# A minibinder for a Flavobacterium DUF11 domain

The target is a DUF11 domain-containing protein from Flavobacterium, and the sequence here may be just one domain of it. The site is a stretch of β-strand surface with its adjoining loops, mixing aromatic, aliphatic and polar side chains.

Target sequence: MITGVSFAQSGSCNATLIVENNGNVRSTPVDGTYYSLILTNNGASTDTFLLSAKNSNSSCANTDGSPTGTNVSLTTNFINSEKSPISEMTLSPGQSVNFYLHITVPTGTPADKWSCNRIMATSKNCTNYSTDTVLHTYVINPVND

Starting binder, 63 residues: KRKRYSIFVSIDGKPYGILEKVDKDGNVVVNKKSKAFTLEEVEEHVKILKAKGYKVQYNEHLL

Modelled complex:
């Protein structure tokens, strides 16, 4: 127990997934970008979380109010702080781990478009328990550089 | 690679929009097109935008 006083109830899971500094909205050039993520196990037991990224373009309102039907799909990969690919993480009670979502822009993707991704960490301990965060990525137009 | 930034702004609890410019009349132009700012431009715009009551985020491209 790192800080000693937070307990999950017997049989409950509790986790938090956030973007560092609440940076859920960012832009990307054609070379791609990274989101810095923090997963915390608030539960009382060691748990393993499966990581996933779901394209939510048609169901995810753009921050500028533009139609979501024109959103683009970007490629996503989870990596650890050593830039090695990961698909899951095991966290002790109270542990927080920093990791990253690497966004890449497929060749031919139109610029000046949004992409929306739901990022989930799904518990192996608790049936149907997950924590999530939503990312809004704007593909910049290279003529602006 | 040259370091460039995007600026995102929010006011009155509205979701963050992407900044294009603050025009000569002081209007904050958002959500029309992206702009790639230098760090000096970021520092200038953050001061202006915060003085106008905006919450401001910026991020470096590729970081």
């Amino acid at each position: 127990m790192i800080t000693g006083v937070s307990f999950a109830q017997s049989g409950s899971c509790n986790a938090t997934l956030i973007v560092e500094n609440n940076g859920n909205v960012r832009s990307t050039p054609v070379d791609g970008t990274y989101y810095s993520l923090i997963l915390t196990n608030n539960g009382a037991s060691t748990d393993t979380f499966l990581l996933s990224a779901k394209n939510s373009n048609s169901s995810c309102a753009n921050t500028d109010g533009s139609p979501t039907g024109t959103n683009v799909s970007l490629t996503t990969n989870f990596i650890n702080s050593e830039k090695s690919p990961i698909s899951e993480m095991t966290l002790s009670p109270g542990q927080s781990v920093n990791f990253y979502l690497h966004i890449t822009v497929p060749t031919g993707t139109p610029a000046d478009k949004w992409s929306c991704n739901r990022i989930m960490a799904t518990s192996k301990n608790c049936t149907n328990y997950s924590t999530d965060t939503v990312l809004h990525t704007y593909v910049i137009n290279p003529v602006n550089d | 690679k040259r370091k460039r930034y995007s600026i995102f702004v929010s006011i009155d609890g509205k979701p963050y929009g992407i900044l294009e410019k603050v025009d000569k009349d002081g209007n904050v132009v958002v959500n029309k097109k992206s702009k790639a700012f230098t760090l000096e431009e970021v520092e200038e715009h953050v001061k202006i935008l915060k003085a106008k009551g905006y919450k401001v985020q910026y991020n470096e491209h590729l970081l």

All structures and all shifts in binding described here are computational predictions, unchecked by experiment. Each trial edits the current lead and is compared with it. The starting design has no reliable docked position, so its residues have no assignable target contacts.

## The binder's sheet and connecting loops

Trial 1 changes two binder loop residues, Tyr16 to Val and Lys35 to Tyr. The variant scores below the starting design. Its placement is also uncertain, so contacts offer no explanation.

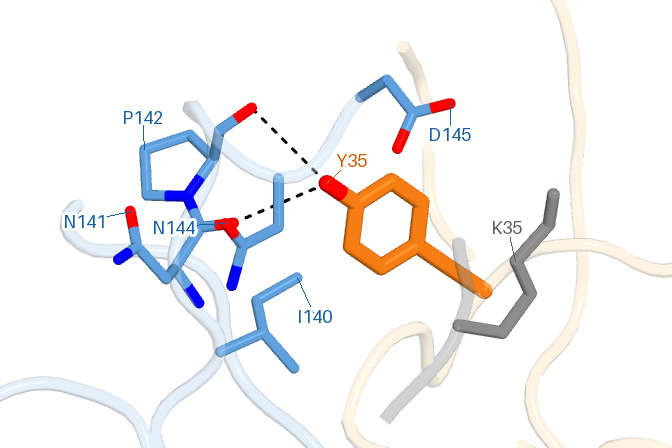
Lys35 to Tyr with target Ile140, Asn141, Pro142, Asn144 and Asp145; close-ups show the old side chain in gray, the new in orange and the target in blue. Here and below, any dashes link polar atoms that lie close in one sampled model; the discussion ignores those that don't recur across predictions.

Trial 2 pairs Ile18 to Val, in a loop, with Val29 to Pro, in the third strand. The calculation disfavors the pair, and docking stays unresolved. Proline lacks a backbone NH and may disturb the strand.

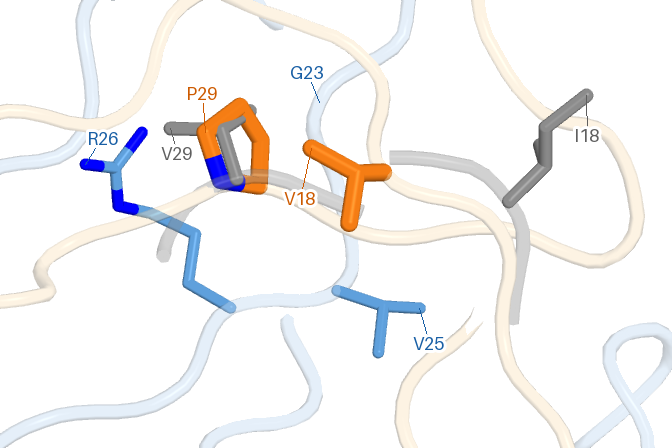
Ile18 to Val and Val29 to Pro with target Gly23, Val25 and Arg26, the old binder laid onto the new pose.

Trial 3 makes Phe8 to Ala in the first strand and Asn59 to Gly in the fourth. Predicted binding is weaker, again without a dependable complex. Both edits strip side-chain surface from the sheet, which may be the cost.

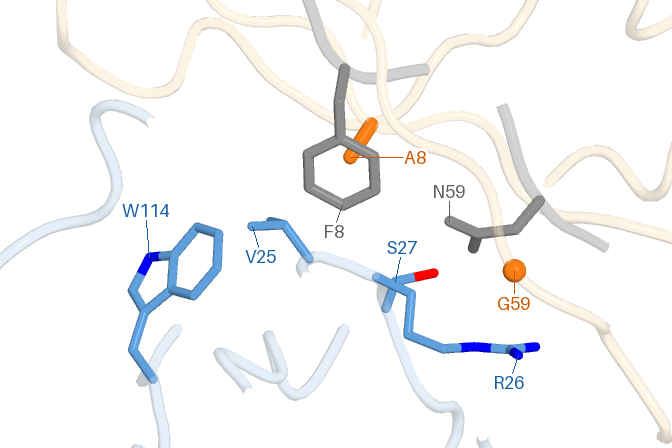
Phe8 to Ala and Asn59 to Gly with target Val25, Arg26, Ser27 and Trp114.

Trial 4 alters neighbors in the fourth strand, Asn59 to Ile and Glu60 to Arg. This is a predicted loss, with no settled interface to account for it.

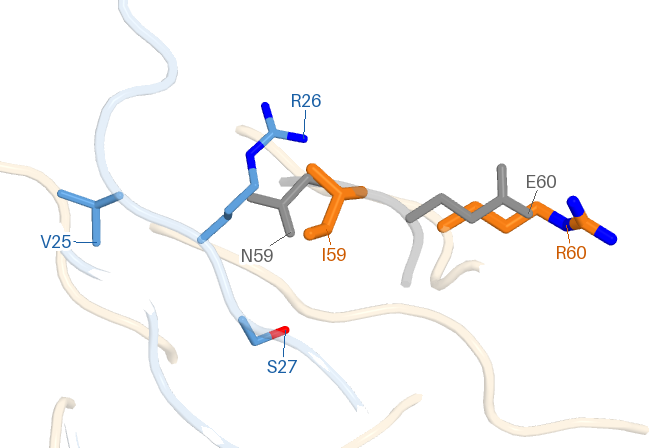
Asn59 to Ile and Glu60 to Arg with target Val25, Arg26 and Ser27.

Trial 5 tries Phe8 to Leu with Asn59 to Ala, removing a ring and an amide. The edits are expected to reduce affinity, and the binder's position remains in doubt.

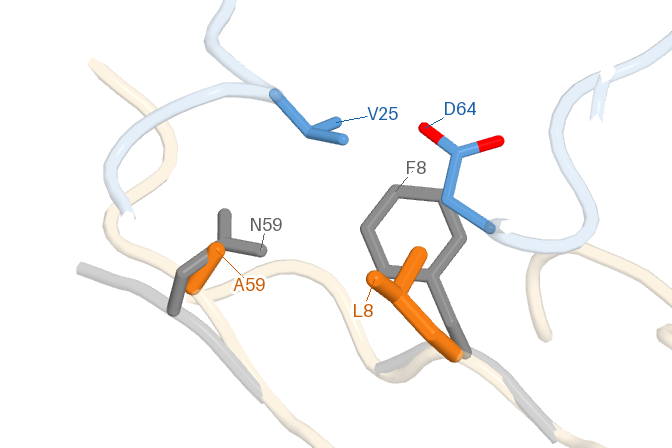
Phe8 to Leu and Asn59 to Ala with target Val25 and Asp64, the old binder laid onto the new pose.

Trial 6 puts two phenyl rings in a loop, Tyr16 to Phe and Ile18 to Phe. It scores below the current lead and yields no trustworthy contacts.

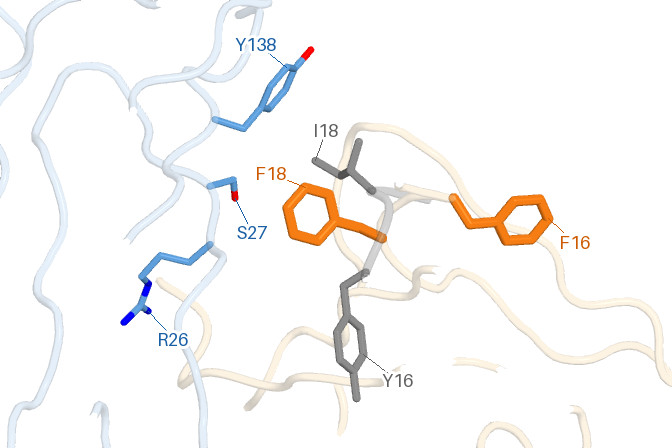
Tyr16 to Phe and Ile18 to Phe with target Arg26, Ser27 and Tyr138.

## The outer strands and nearby loops

Trial 7 removes two positive charges, with Arg2 to Ser in the first strand and Lys35 to Phe. The result is a predicted loss, and the docking is too uncertain to say why.

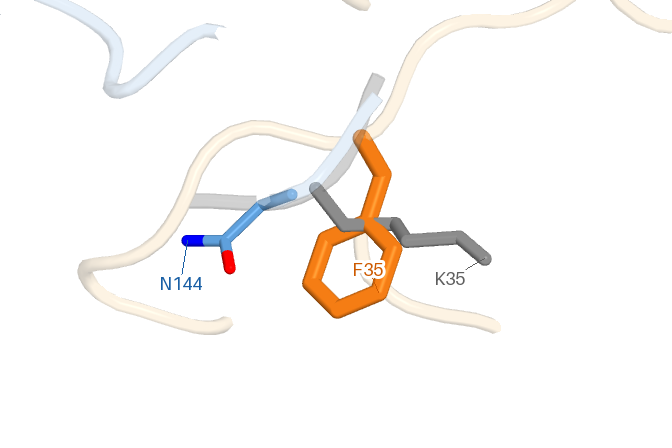
Lys35 to Phe with target Asn144.

Trial 8 combines Phe8 to Trp with His61 to Val in the fourth strand. The calculation disfavors it. Enlarging one ring while removing another leaves the binder without a defined placement.

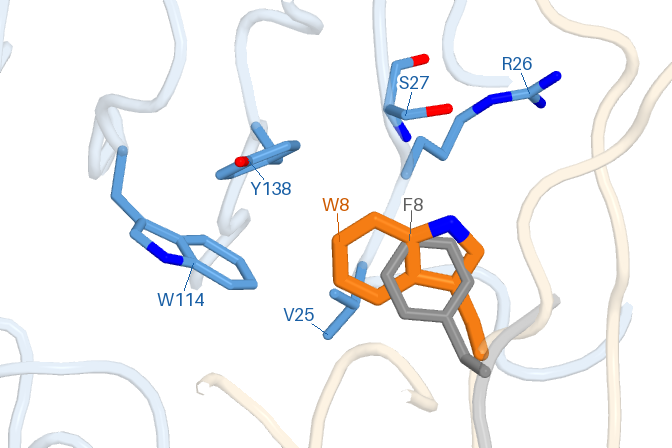
Phe8 to Trp with target Val25, Arg26, Ser27, Trp114 and Tyr138.

Trial 9 makes Tyr16 to Gln and Glu60 to Lys, losing a ring and reversing a charge. Predicted binding is weaker, and no reliable interface emerges.

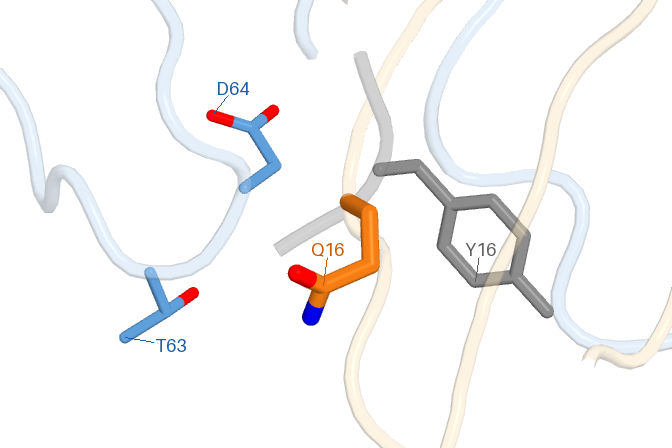
Tyr16 to Gln with target Thr63 and Asp64.

Trial 10 brings in Ser34 to Tyr, in a loop, and His61 to Tyr. The pair scores above the starting design and becomes the current lead. The binder now docks convincingly: Tyr34 rests against target Tyr138, Ile140 and Asn144, and Tyr61 against Ser27, Pro29 and Ile140. Broad rings plausibly suit the nonpolar surface around Ile140, though the trial cannot divide the credit.

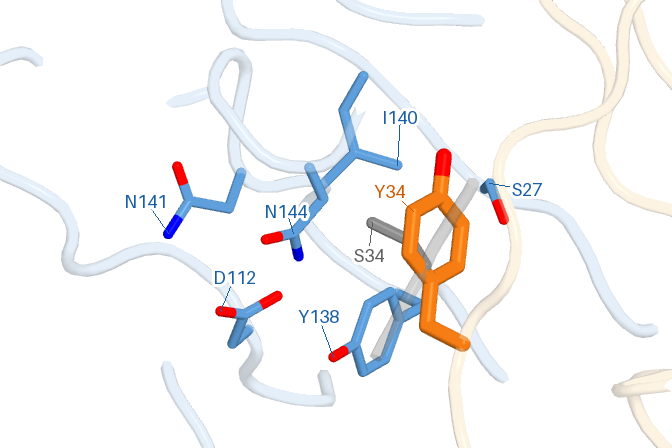
Ser34 to Tyr with target Asp112, Tyr138, Ile140 and Asn144.

## Across from the target's Val25 to Ser27 strand

Trial 11 is a single edit, Phe8 to His, at a binder ring lying against target Val25 and Arg26. Predicted binding is much weaker, and the defined complex is lost. Histidine is smaller and more polar, so it probably makes a poor cover for the valine and the aliphatic part of the arginine.

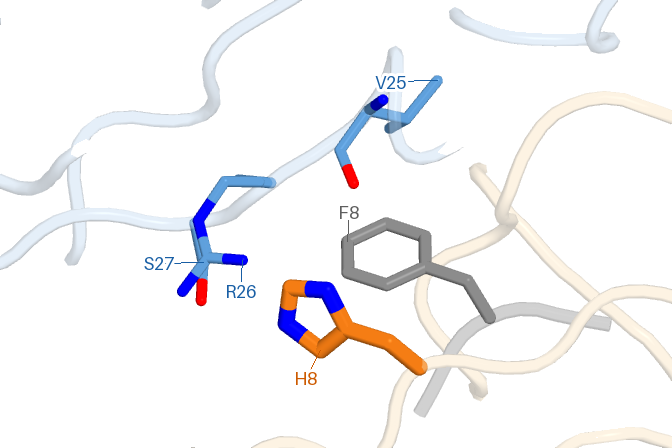
Phe8 to His with target Val25, Arg26 and Ser27.

Trial 12 makes Gln57 to Ser and Asn59 to His. Binder Gln57 hydrogen-bonds to the backbone of target Asn21 and Asn22, while Asn59 leans on Arg26 and bonds to the Ser27 backbone. The outcome is a large predicted loss, with the docking uncertain again. Serine may be too short and histidine the wrong shape to keep those bonds.

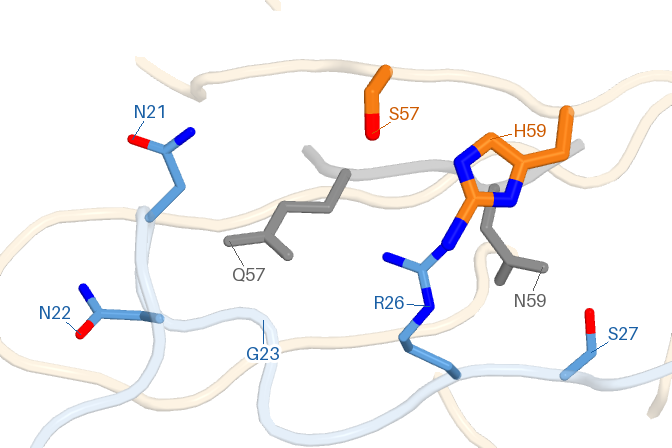
Gln57 to Ser and Asn59 to His with target Asn21, Asn22, Arg26 and Ser27.

Trial 13 couples Arg2 to Lys with Gln57 to Leu. Binder Arg2 forms a salt bridge with target Asp145, and Gln57 has the backbone bonds just described. The variant is strongly disfavored by the calculation and has no stable placement. Lysine keeps the charge but not the guanidinium geometry, and leucine's side chain cannot hydrogen-bond; either could matter.

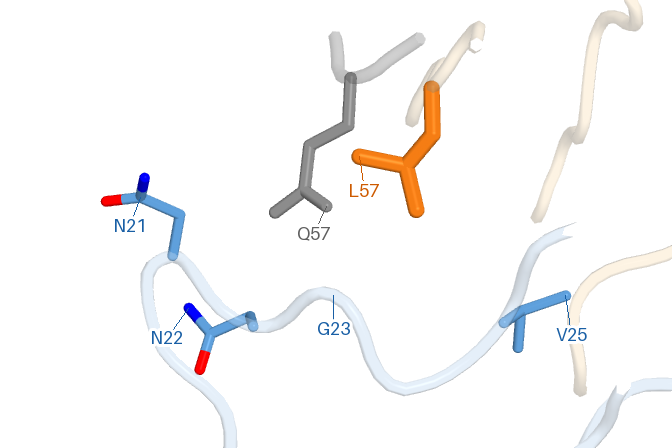
Gln57 to Leu with target Asn21, Asn22, Gly23 and Val25.

## Around the target's Trp114, Tyr138 and C-terminal loop

Trial 14 makes Lys32 to Glu and Tyr34 to Ser. Binder Lys32, in a loop, has no lasting target contact, while Tyr34 lies against Tyr138, Ile140 and Asn144. The edits are expected to enhance affinity, and both carry forward.

Ser34 still touches Tyr138 and Ile140, but now hydrogen-bonds to target Asp112 and Asn144 through both backbone and side chain, and to the backbone of Asn141. Binder Pro15 also reaches target Thr63, and Ala36 reaches Asp145. A small residue probably lets the loop settle closer, although Glu32, still without a steady partner, could contribute indirectly. Since serine is the original residue, the docking gained in trial 10 evidently can survive without Tyr34, which points toward Tyr61.

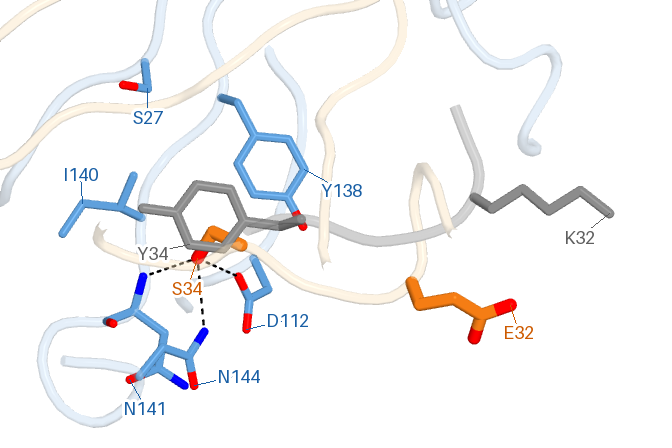
Tyr34 to Ser and Lys32 to Glu with target Asp112, Tyr138, Ile140, Asn141 and Asn144.

Trial 15 tries Phe8 to Leu and Leu63 to Val. Binder Phe8 now spans target Val25, Arg26, Ser27 and Trp114, and Leu63, ending the fourth strand, touches Pro142 and Asp145. The variant scores far below the current lead. Leu8 keeps only Val25 and Arg26, and Val63 only Pro142. Binder Ala36 trades its Asp145 contact for a backbone-to-backbone bond with Asn144. Both smaller side chains cover less of the target, a likely reason for the drop.

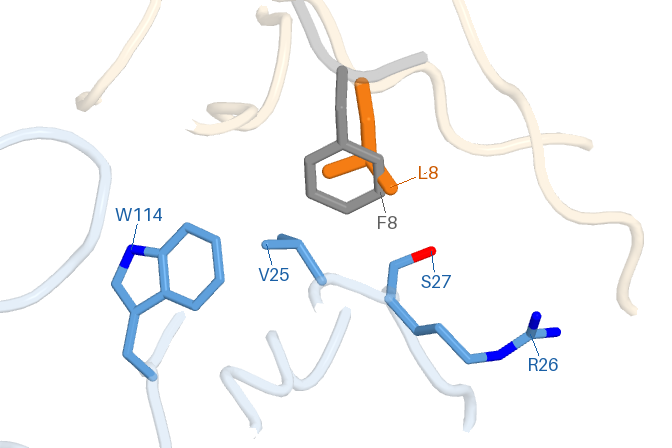
Phe8 to Leu with target Val25, Arg26, Ser27 and Trp114.

Trial 16 changes only Ser6 to Tyr, at a first-strand residue that hydrogen-bonds to target Ser27. Predicted binding falls sharply, and the binder no longer docks reliably. There is probably too little room here for a ring.

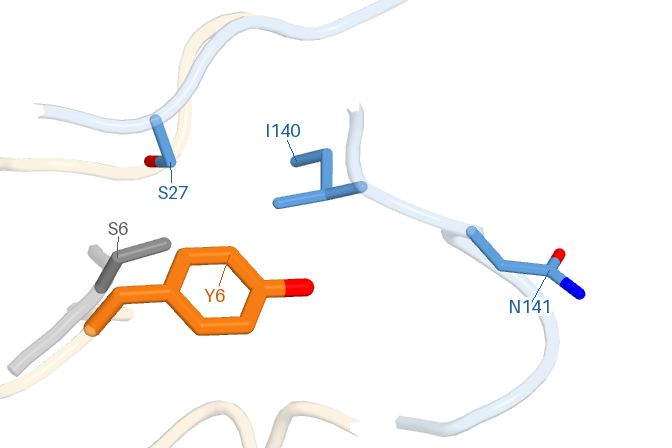
Ser6 to Tyr with target Ser27, Ile140 and Asn141.

Trial 17 joins Ser6 to Pro with Tyr16 to Ile. Besides the Ser6 bond to Ser27, this involves binder Tyr16, which sits against target Val25 and bonds through its backbone to Thr63. It is another large predicted loss, with no dependable complex. Proline removes the hydroxyl and may distort the strand, while isoleucine may cover Val25 less well; the effects cannot be separated.

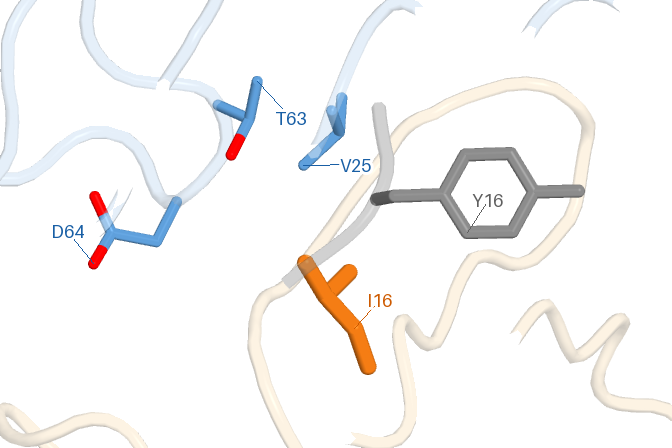
Tyr16 to Ile with target Val25, Thr63 and Asp64, the variant laid onto the earlier design's pose.

## The helix and the interface rim

Trial 18 makes His45 to Tyr, in the binder's helix, and Gln57 to Leu. His45 has no persistent target contact, and Gln57 by now only grazes target Asn22 and Val25. The calculation favors the pair, which becomes the current lead. Tyr45 has no steady partner either, and Leu57 grazes the same two residues, so contacts do not explain the gain. Leu57 was also part of the loss in trial 13, but there it replaced a hydrogen-bonding glutamine and came with Arg2 to Lys.

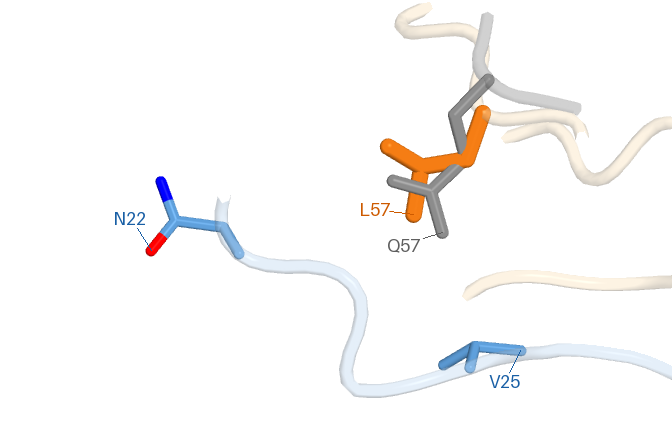
Gln57 to Leu with target Asn22 and Val25.

Trial 19 changes Ala51 to Lys, at a helix position with no sustained target contact. Predicted binding is stronger, and the edit is kept. Lys51 makes no steady contact itself, but binder Ile18 now meets target Trp114. The effect is presumably indirect, perhaps a small shift in how the binder sits.

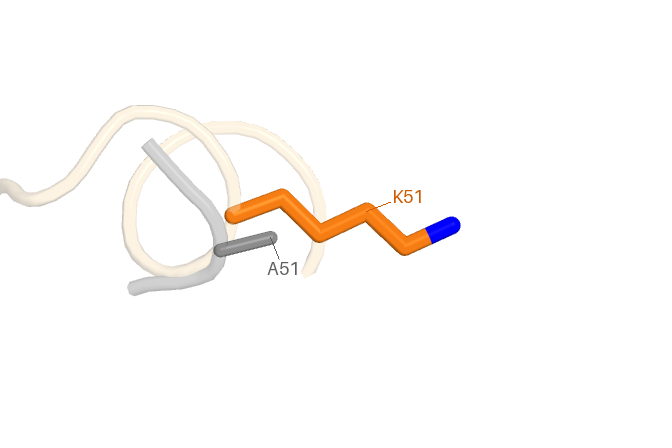
Ala51 to Lys, with no target residue close enough to be drawn.

## The whole interface

The design from trial 19 is the best overall, scoring far above the start with a confidently predicted interface. It carries Lys32 to Glu, His45 to Tyr, Ala51 to Lys, Gln57 to Leu and His61 to Tyr.

Final sequence: KRKRYSIFVSIDGKPYGILEKVDKDGNVVVNEKSKAFTLEEVEEYVKILKKKGYKVLYNEYLL

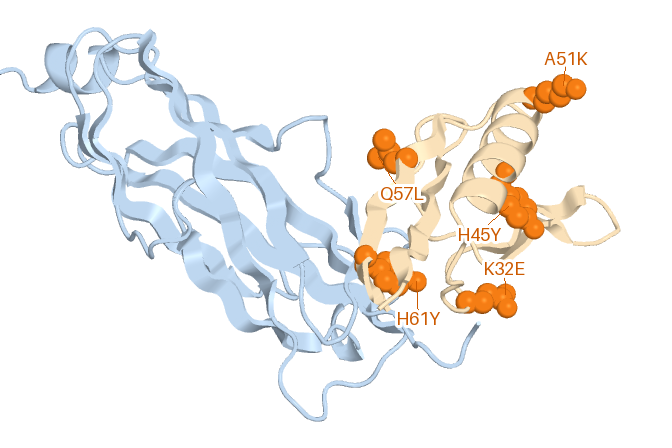
The whole final complex, with the target pale blue, the binder pale orange and side chains that differ from the start as orange spheres.

The predictions favor a binder that covers the target's nonpolar patches with rings and aliphatic side chains. Phenylalanine at binder position 8 spans target Val25, Arg26, Ser27 and Trp114, and tyrosine at 61 covers Pro29 and Ile140. Around them, binder Tyr16 meets Val25, Ile18 meets Trp114 and Tyr138, and Leu63 meets Pro142.

Between these patches, the calculation prefers small polar residues. Binder Ser6 and Asn59 hydrogen-bond to target Ser27, and Ser34 ties into Asp112, Asn141 and Asn144. At the edges, binder Lys1 forms a salt bridge with target Asp31, and Lys33 lies against Asn144.

The clearest things to avoid, by prediction, are a polar ring such as histidine at position 8 and bulk such as tyrosine at position 6. Every other replacement of Phe8, and every replacement of Tyr16 or Asn59, is also disfavored, though only in paired edits. Positions without direct contacts can still shift the predicted binding, but the evidence for any particular side chain there is thinner.